The starting design is a 93-residue minibinder modelled against a DNA-binding transcriptional regulator of the MarR family.

Target sequence: MATKTAVDADLAGALVQTMHVLQDLYAETSRPLGLTPQQAHLLCVLLGGPLGMTELSRILSIERSSLTSMVDRLERRDLVARIPDPKDRRACQIELTTAGLQQAHEAHDAFTQRIEALTADLSSTARRTLATTLTGIVARA

Starting binder: MDLRETGLSPAEILEALEKQAELLYEESDEDFRIKAFKAVEGDETTYYIYVRLRKGLGGFREFVYVYKDKADAEKALEYRLEFARKGYSRYVY

Here is the predicted structure of the unmutated complex.
Amino acid sequence: MATKTAVDADLAGALVQTMHVLQDLYAETSRPLGLTPQQAHLLCVLLGGPLGMTELSRILSIERSSLTSMVDRLERRDLVARIPDPKDRRACQIELTTAGLQQAHEAHDAFTQRIEALTADLSSTARRTLATTLTGIVARA
Amino acid sequence: MDLRETGLSPAEILEALEKQAELLYEESDEDFRIKAFKAVEGDETTYYIYVRLRKGLGGFREFVYVYKDKADAEKALEYRLEFARKGYSRYVY
Repeated sequence: MATKTAVDADLAGALVQTMHVLQDLYAETSRPLGLTPQQAHLLCVLLGGPLGMTELSRILSIERSSLTSMVDRLERRDLVARIPDPKDRRACQIELTTAGLQQAHEAHDAFTQRIEALTADLSSTARRTLATTLTGIVARA
Repeated sequence: MDLRETGLSPAEILEALEKQAELLYEESDEDFRIKAFKAVEGDETTYYIYVRLRKGLGGFREFVYVYKDKADAEKALEYRLEFARKGYSRYVY
């Protein structure tokens, strides 16, 4: 099936270009909040619940020492707090404070609104199919 | 007393809250369950928000949030409900 190779190249290229656009967009939406893109990303990830340092390091694709420094800075700003990990007394989870939740919600809304604008021409069915497909790809990664 | 400091799981904390605390609000669907409680012990009032969220295409996560201030708890409940109702927990940023 030689023609399927051309389709595969188009998909890979589209995904890489989409990644680029999303990275720029994330930087644009975090700047007005006084957050670096990685700080905004960390806060938004925590909207899904508290997470341990190992899980956060993996999700954010950053080294543990860099994550520790970032968490320390956000904690000093009262945006996150360390809580006991129910599964391991010697470890902590990171959770949003009320102020951090507000910031995360604002960052998430701003980013989501920009994504909605970019995808406005898609039907509801196309949006659901795209979201489901991408989620499946991420789960296999 | 903060029940999260007792070593109980989120599910065990919920079970304790349902026996001992006043239910303030609850809402659930196939993707989430959120319950807010008020626990009074002596002069001290503590607010708890139990959350169960679908993660990705399957599975669930449970967690409990604790607040000493009523206004903080109410604001947090509003944000948590909005996030859960929109299905955002399926798509981790």

The binder's second helix lies along the target helix bearing T98, L101, Q102 and H105, while its fourth strand covers target G48, G49 and P50. Binder loops reach outward to target E95, T135 and H41. All structures here are computed, and every stated effect on binding comes from calculation rather than measurement. Each variant is compared with its parent, the best design up to that point.

## Variant 1: F83H

F83H, in the second helix, is predicted to diminish binding. Both rings rest against target L47, but histidine is smaller and more polar, probably making it a poorer partner for leucine. F83 stays.

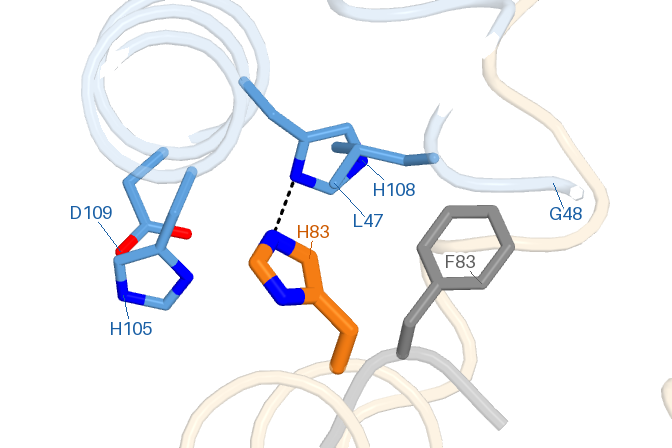
F83H near target L47 and H105, with the old side chain gray, the new one orange and target residues blue. Each close-up shows one of several predicted models, with close polar atoms joined by dashes; the text follows the consensus of the predictions, so the two can differ.

## Variant 2: Y79S

Predicted binding diminishes with Y79S, one helical turn away. Tyrosine spans target L101, Q102 and H105. Serine still touches L101 and hydrogen-bonds to H105, but binder E82 loses its own bond to that histidine. The new bond apparently cannot replace the lost packing, and the parent stands.

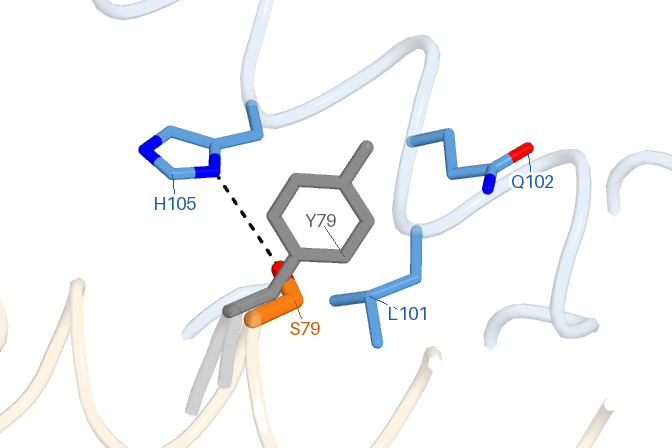
Y79S beside target L101, Q102 and H105.

## Variant 3: E82Q

E82Q leaves predicted binding about the same. On the second helix, glutamate hydrogen-bonds to target H105 but sits near the like charge of target D109. Glutamine removes that charge and only grazes H105, so relief and loss may cancel. It is not kept.

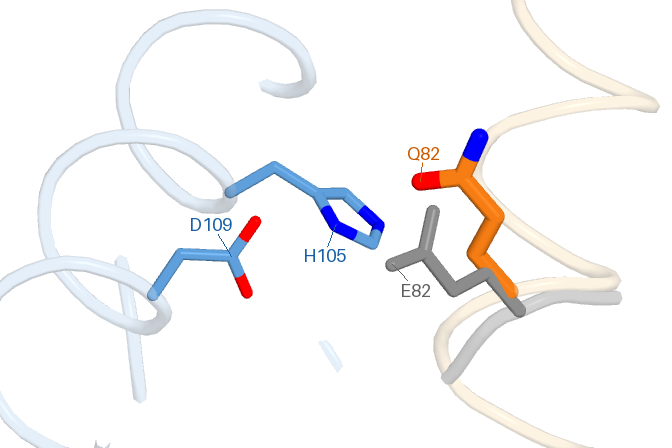
E82Q with target H105 and D109.

## Variant 4: Y93R

At the binder's C-terminus, Y93R has little effect on computed binding. Tyrosine lies against target C44 and H108, hydrogen-bonding to H108 and, through its backbone, to target H41. Arginine settles on target I59 instead, suggesting that the tail has alternative resting places. The parent is unchanged.

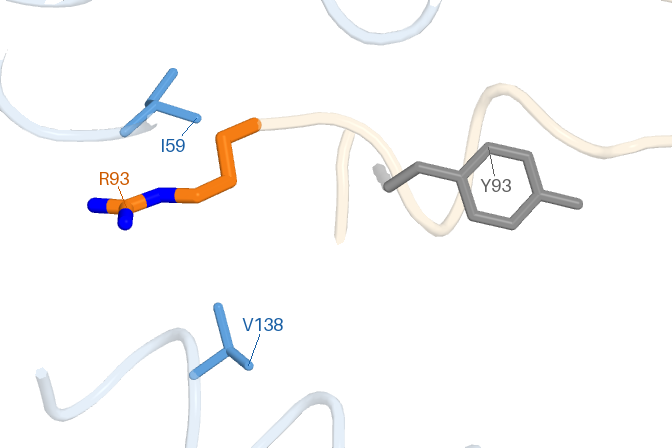
Y93R near target I59 and V138, with the old binder overlaid on the new pose.

## Variant 5: F63Y

F63Y, in the fourth strand, is predicted to be neutral. Either ring covers target G48, G49 and P50. Tyrosine and binder K55 gain hydrogen bonds to the G48 backbone, while binder R61 loses its bonds to this segment. The exchange appears even, and F63 remains.

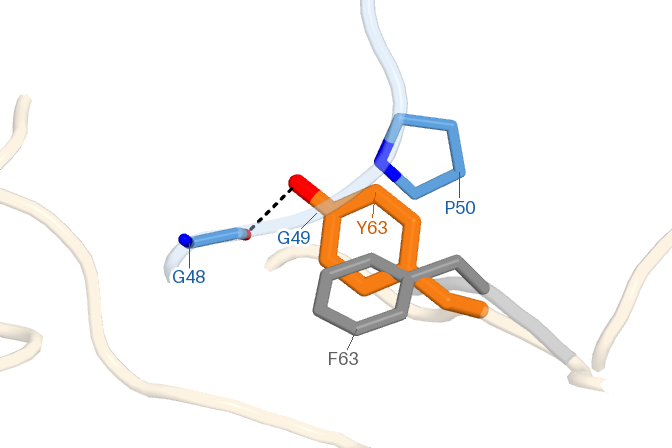
F63Y against target G48, G49 and P50.

## Variant 6: Y93Q

Modelled binding holds steady with Y93Q. Like arginine, glutamine trades the terminal tyrosine's contacts for target I59, and here binder E82 also loses its bond to target H105. Three quite different side chains fare alike, implying a tolerant position. Y93 is retained.

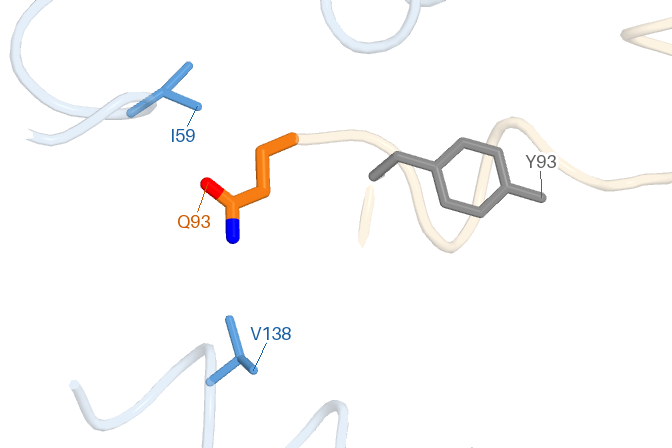
Y93Q near target I59 and V138, with the old binder superimposed on the new pose.

## Variant 7: R4A

The loop replacement R4A is predicted to diminish binding. Arginine lies across target I83 and forms a salt bridge with target E95, whereas alanine makes no lasting contact. Reach and positive charge probably both matter at these target strands, so R4 stays.

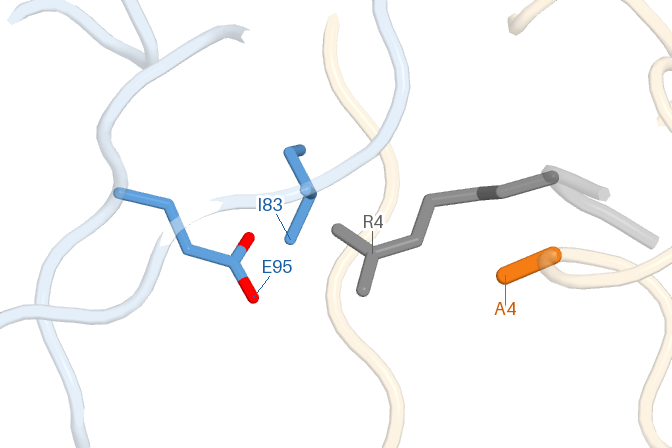
R4A beside target I83 and E95.

## Variant 8: Y79L

Y79L is predicted to boost binding. Leucine meets the same target residues as tyrosine, L101, Q102 and H105. Elsewhere, binder K86 gains a salt bridge with target D109, and binder R61 leaves target G49. A compact, nonpolar side chain may let the two helices fit together better. This variant becomes the parent.

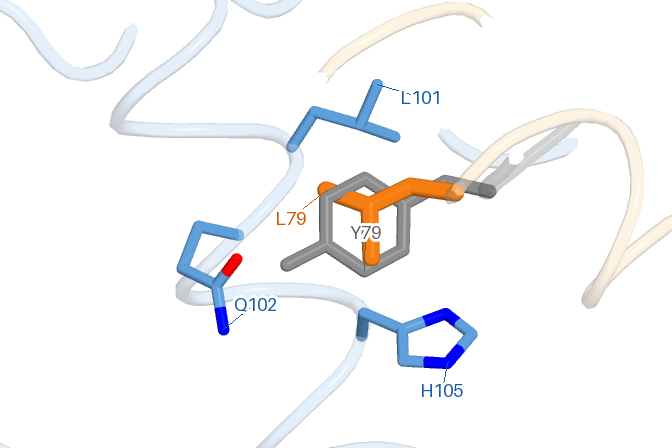
Y79L among target L101, Q102 and H105.

## Variant 9: D72T/E82Y

Together, D72T/E82Y make little difference to predicted binding. Threonine keeps the second helix touching target T98 but drops a backbone hydrogen bond. Tyrosine lies against target H105 and D109, bonding to D109 instead of H105, while binder K86 loses its salt bridge. The separate effects are unresolved, and neither replacement is kept.

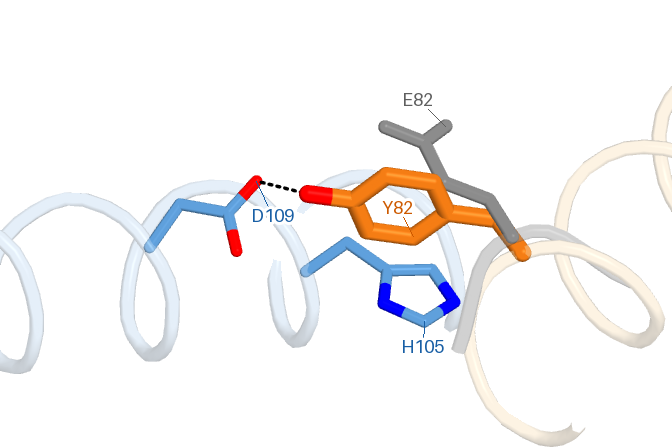
E82Y with target H105 and D109.

## Variant 10: R61K

Computed binding is essentially unchanged by R61K. In the parent, this fourth-strand arginine hydrogen-bonds to the backbone of target P50. Lysine preserves the charge but finds no stable contact, suggesting that the bond contributes little. R61 remains.

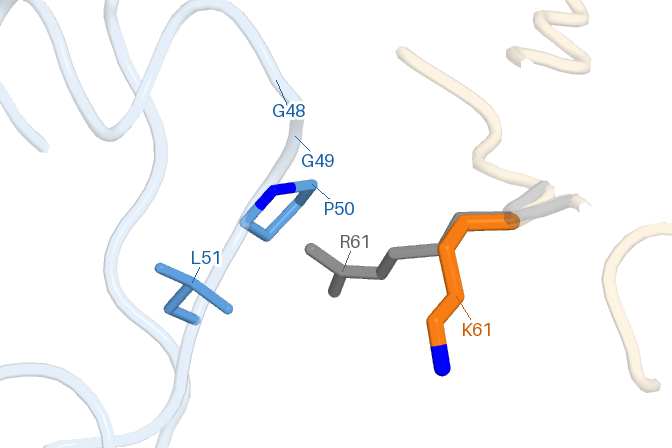
R61K near target G48, G49, P50 and L51.

## Variant 11: K75Y

K75Y, in the second helix, neither boosts nor diminishes predicted binding. Lysine touches target T98, and tyrosine extends to target Q102 as well. The wider contact brings no evident benefit, and the parent keeps K75.

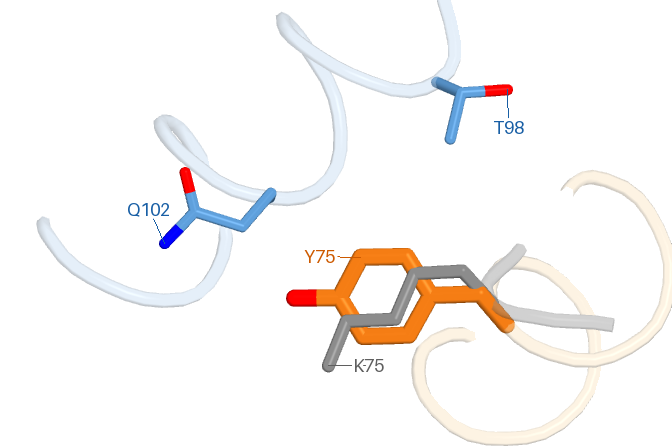
K75Y beside target T98 and Q102.

## Variant 12: R61M

With R61M, expected binding stays level. Methionine gives up the hydrogen bond to target P50 and merely brushes target G48. Neither that bond nor the positive charge seems essential here. The replacement is not carried forward.

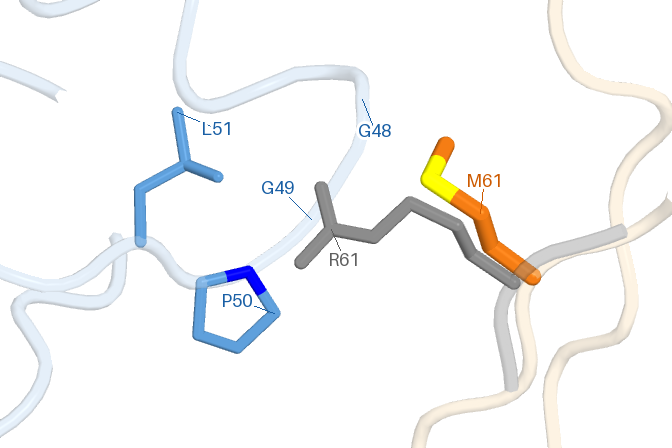
R61M near target G48, G49, P50 and L51.

## Variant 13: L79R

L79R is predicted to diminish binding sharply. Arginine retains leucine's contacts with target L101 and H105 and hydrogen-bonds to target Q102, with a backbone bond to H105 too. However, binder K75 leaves target T98, and binder E82 loses its bond to H105. Fitting a long, charged side chain between the helices probably costs more than the new bonds return. L79 stays.

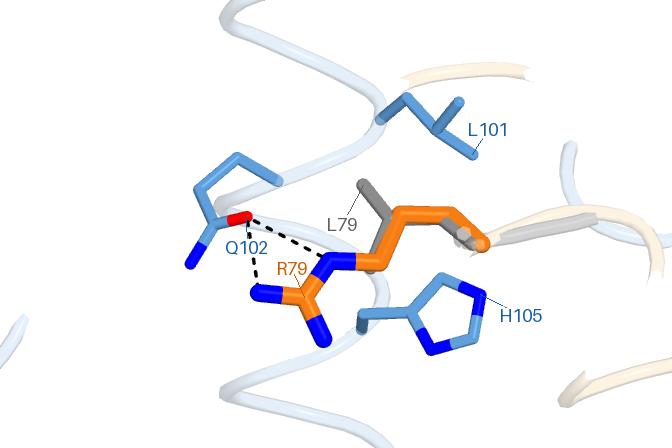
L79R among target L101, Q102 and H105.

## Variant 14: D72Y/L79M

The pair D72Y/L79M greatly diminishes modelled binding. Tyrosine scarcely reaches target T98, where aspartate had both packing and a backbone hydrogen bond. Methionine keeps target L101 and Q102 but loses H105, and binder E82 no longer bonds to that histidine. Either replacement could be responsible, and both are dropped.

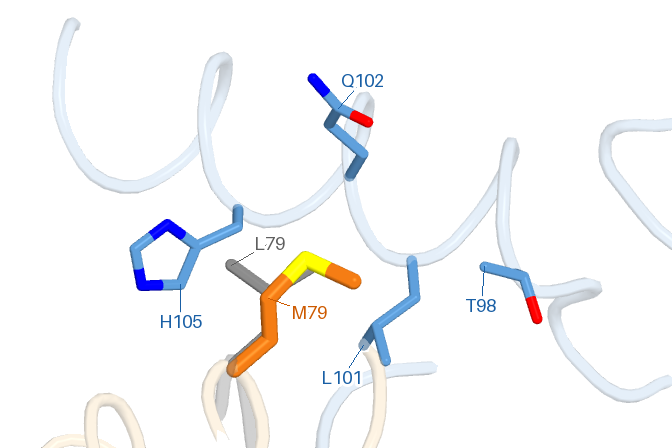
L79M with target T98, L101, Q102 and H105.

## Variant 15: G56F

G56F, in a binder loop, boosts predicted binding. Glycine has no persistent target contact, whereas phenylalanine lies on target T135 and V138. Neighbouring binder L57 also reaches V138, and binder R61 engages target G49. The gain plausibly comes from covering a largely nonpolar patch on this target helix. F56 joins L79 in the parent.

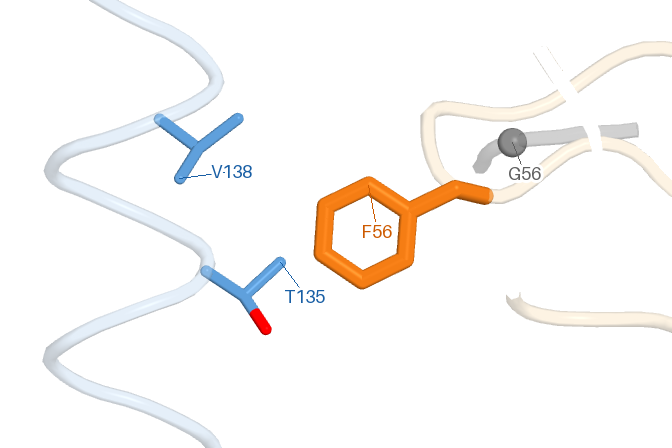
G56F beside target T135 and V138.

## Variant 16: T6E

No appreciable change in binding is predicted for T6E. Neither threonine nor glutamate makes sustained contact with the target from this loop, which likely explains the indifference. T6 is retained.

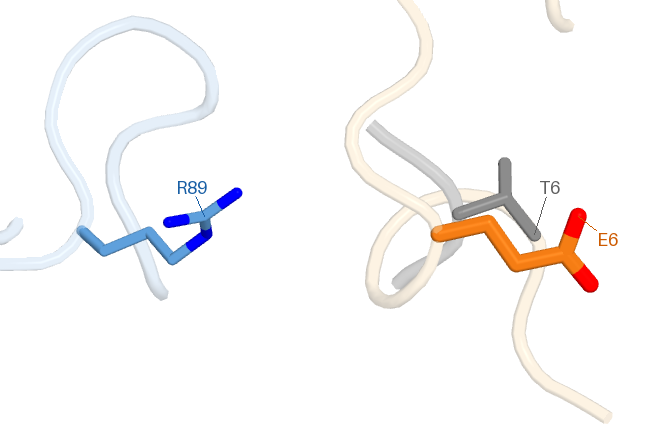
T6E shown with target R89.

## Variant 17: Y65S

Y65S, in the fourth strand, is predicted to boost binding. Tyrosine rests on target P50 and E95, while serine only skims E95, and binder Y88 loses a hydrogen bond to target T112. These lost contacts do not explain the gain, although the ring may have crowded the site. S65 is carried forward.

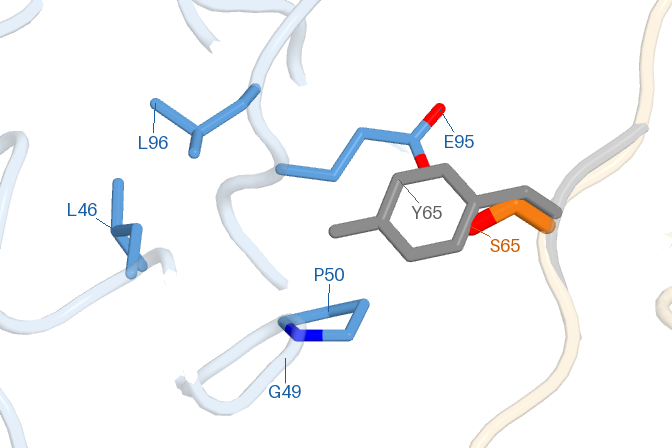
Y65S near target L46, P50, E95 and L96.

## Variant 18: F83M/Y88L

Computed binding gets a boost from F83M/Y88L. On the second helix, methionine keeps phenylalanine's contact with target L47 and adds target L101 and H105. In the following loop, leucine turns to L47, giving up tyrosine's contacts with target H108, D109 and T112. Binder E82 also regains its bond to H105. A closer nonpolar cluster around L47 may be the cause, though neither replacement can be credited alone. Both are kept.

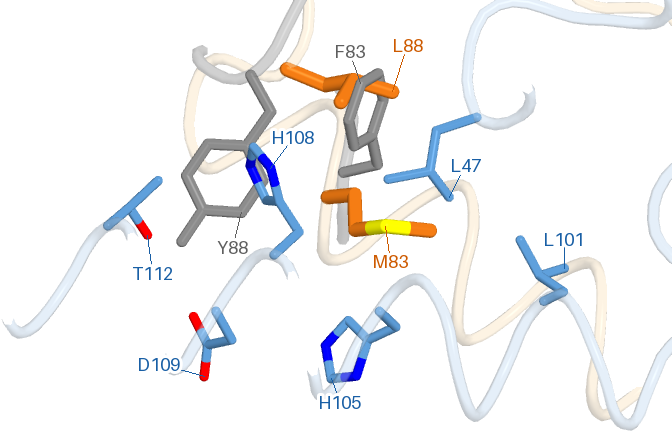
F83M/Y88L with target L47, L101, H105, H108, D109 and T112.

## The resulting design

The best design overall carries G56F/Y65S/Y79L/F83M/Y88L. It is predicted to bind far better than the start, and its interface is modelled with confidence.

Final binder: MDLRETGLSPAEILEALEKQAELLYEESDEDFRIKAFKAVEGDETTYYIYVRLRKFLGGFREFVSVYKDKADAEKALELRLEMARKGLSRYVY

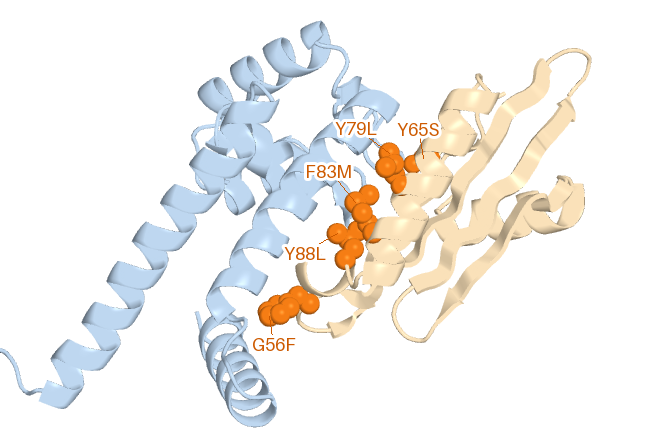
The whole final complex, with the target pale blue, the binder pale orange and side chains that differ from the start as orange spheres.

The predictions favor nonpolar side chains that fit their sites. At binder position 79, facing target L101, Q102 and H105, leucine does best of those tried. Binder M83 and L88 are favored as a pair around target L47, as is an aromatic ring at binder position 56 over target T135 and V138. Binder position 4 benefits from a long, positive side chain beside target E95, while position 65 prefers small serine to tyrosine.

Binder positions 6, 61, 63, 75, 82 and 93 tolerate the replacements tried, and added hydrogen bonds alone are a poor guide to predicted gains. The predictions argue against histidine at 83, alanine at 4, the D72Y/L79M combination, and serine or especially arginine at 79.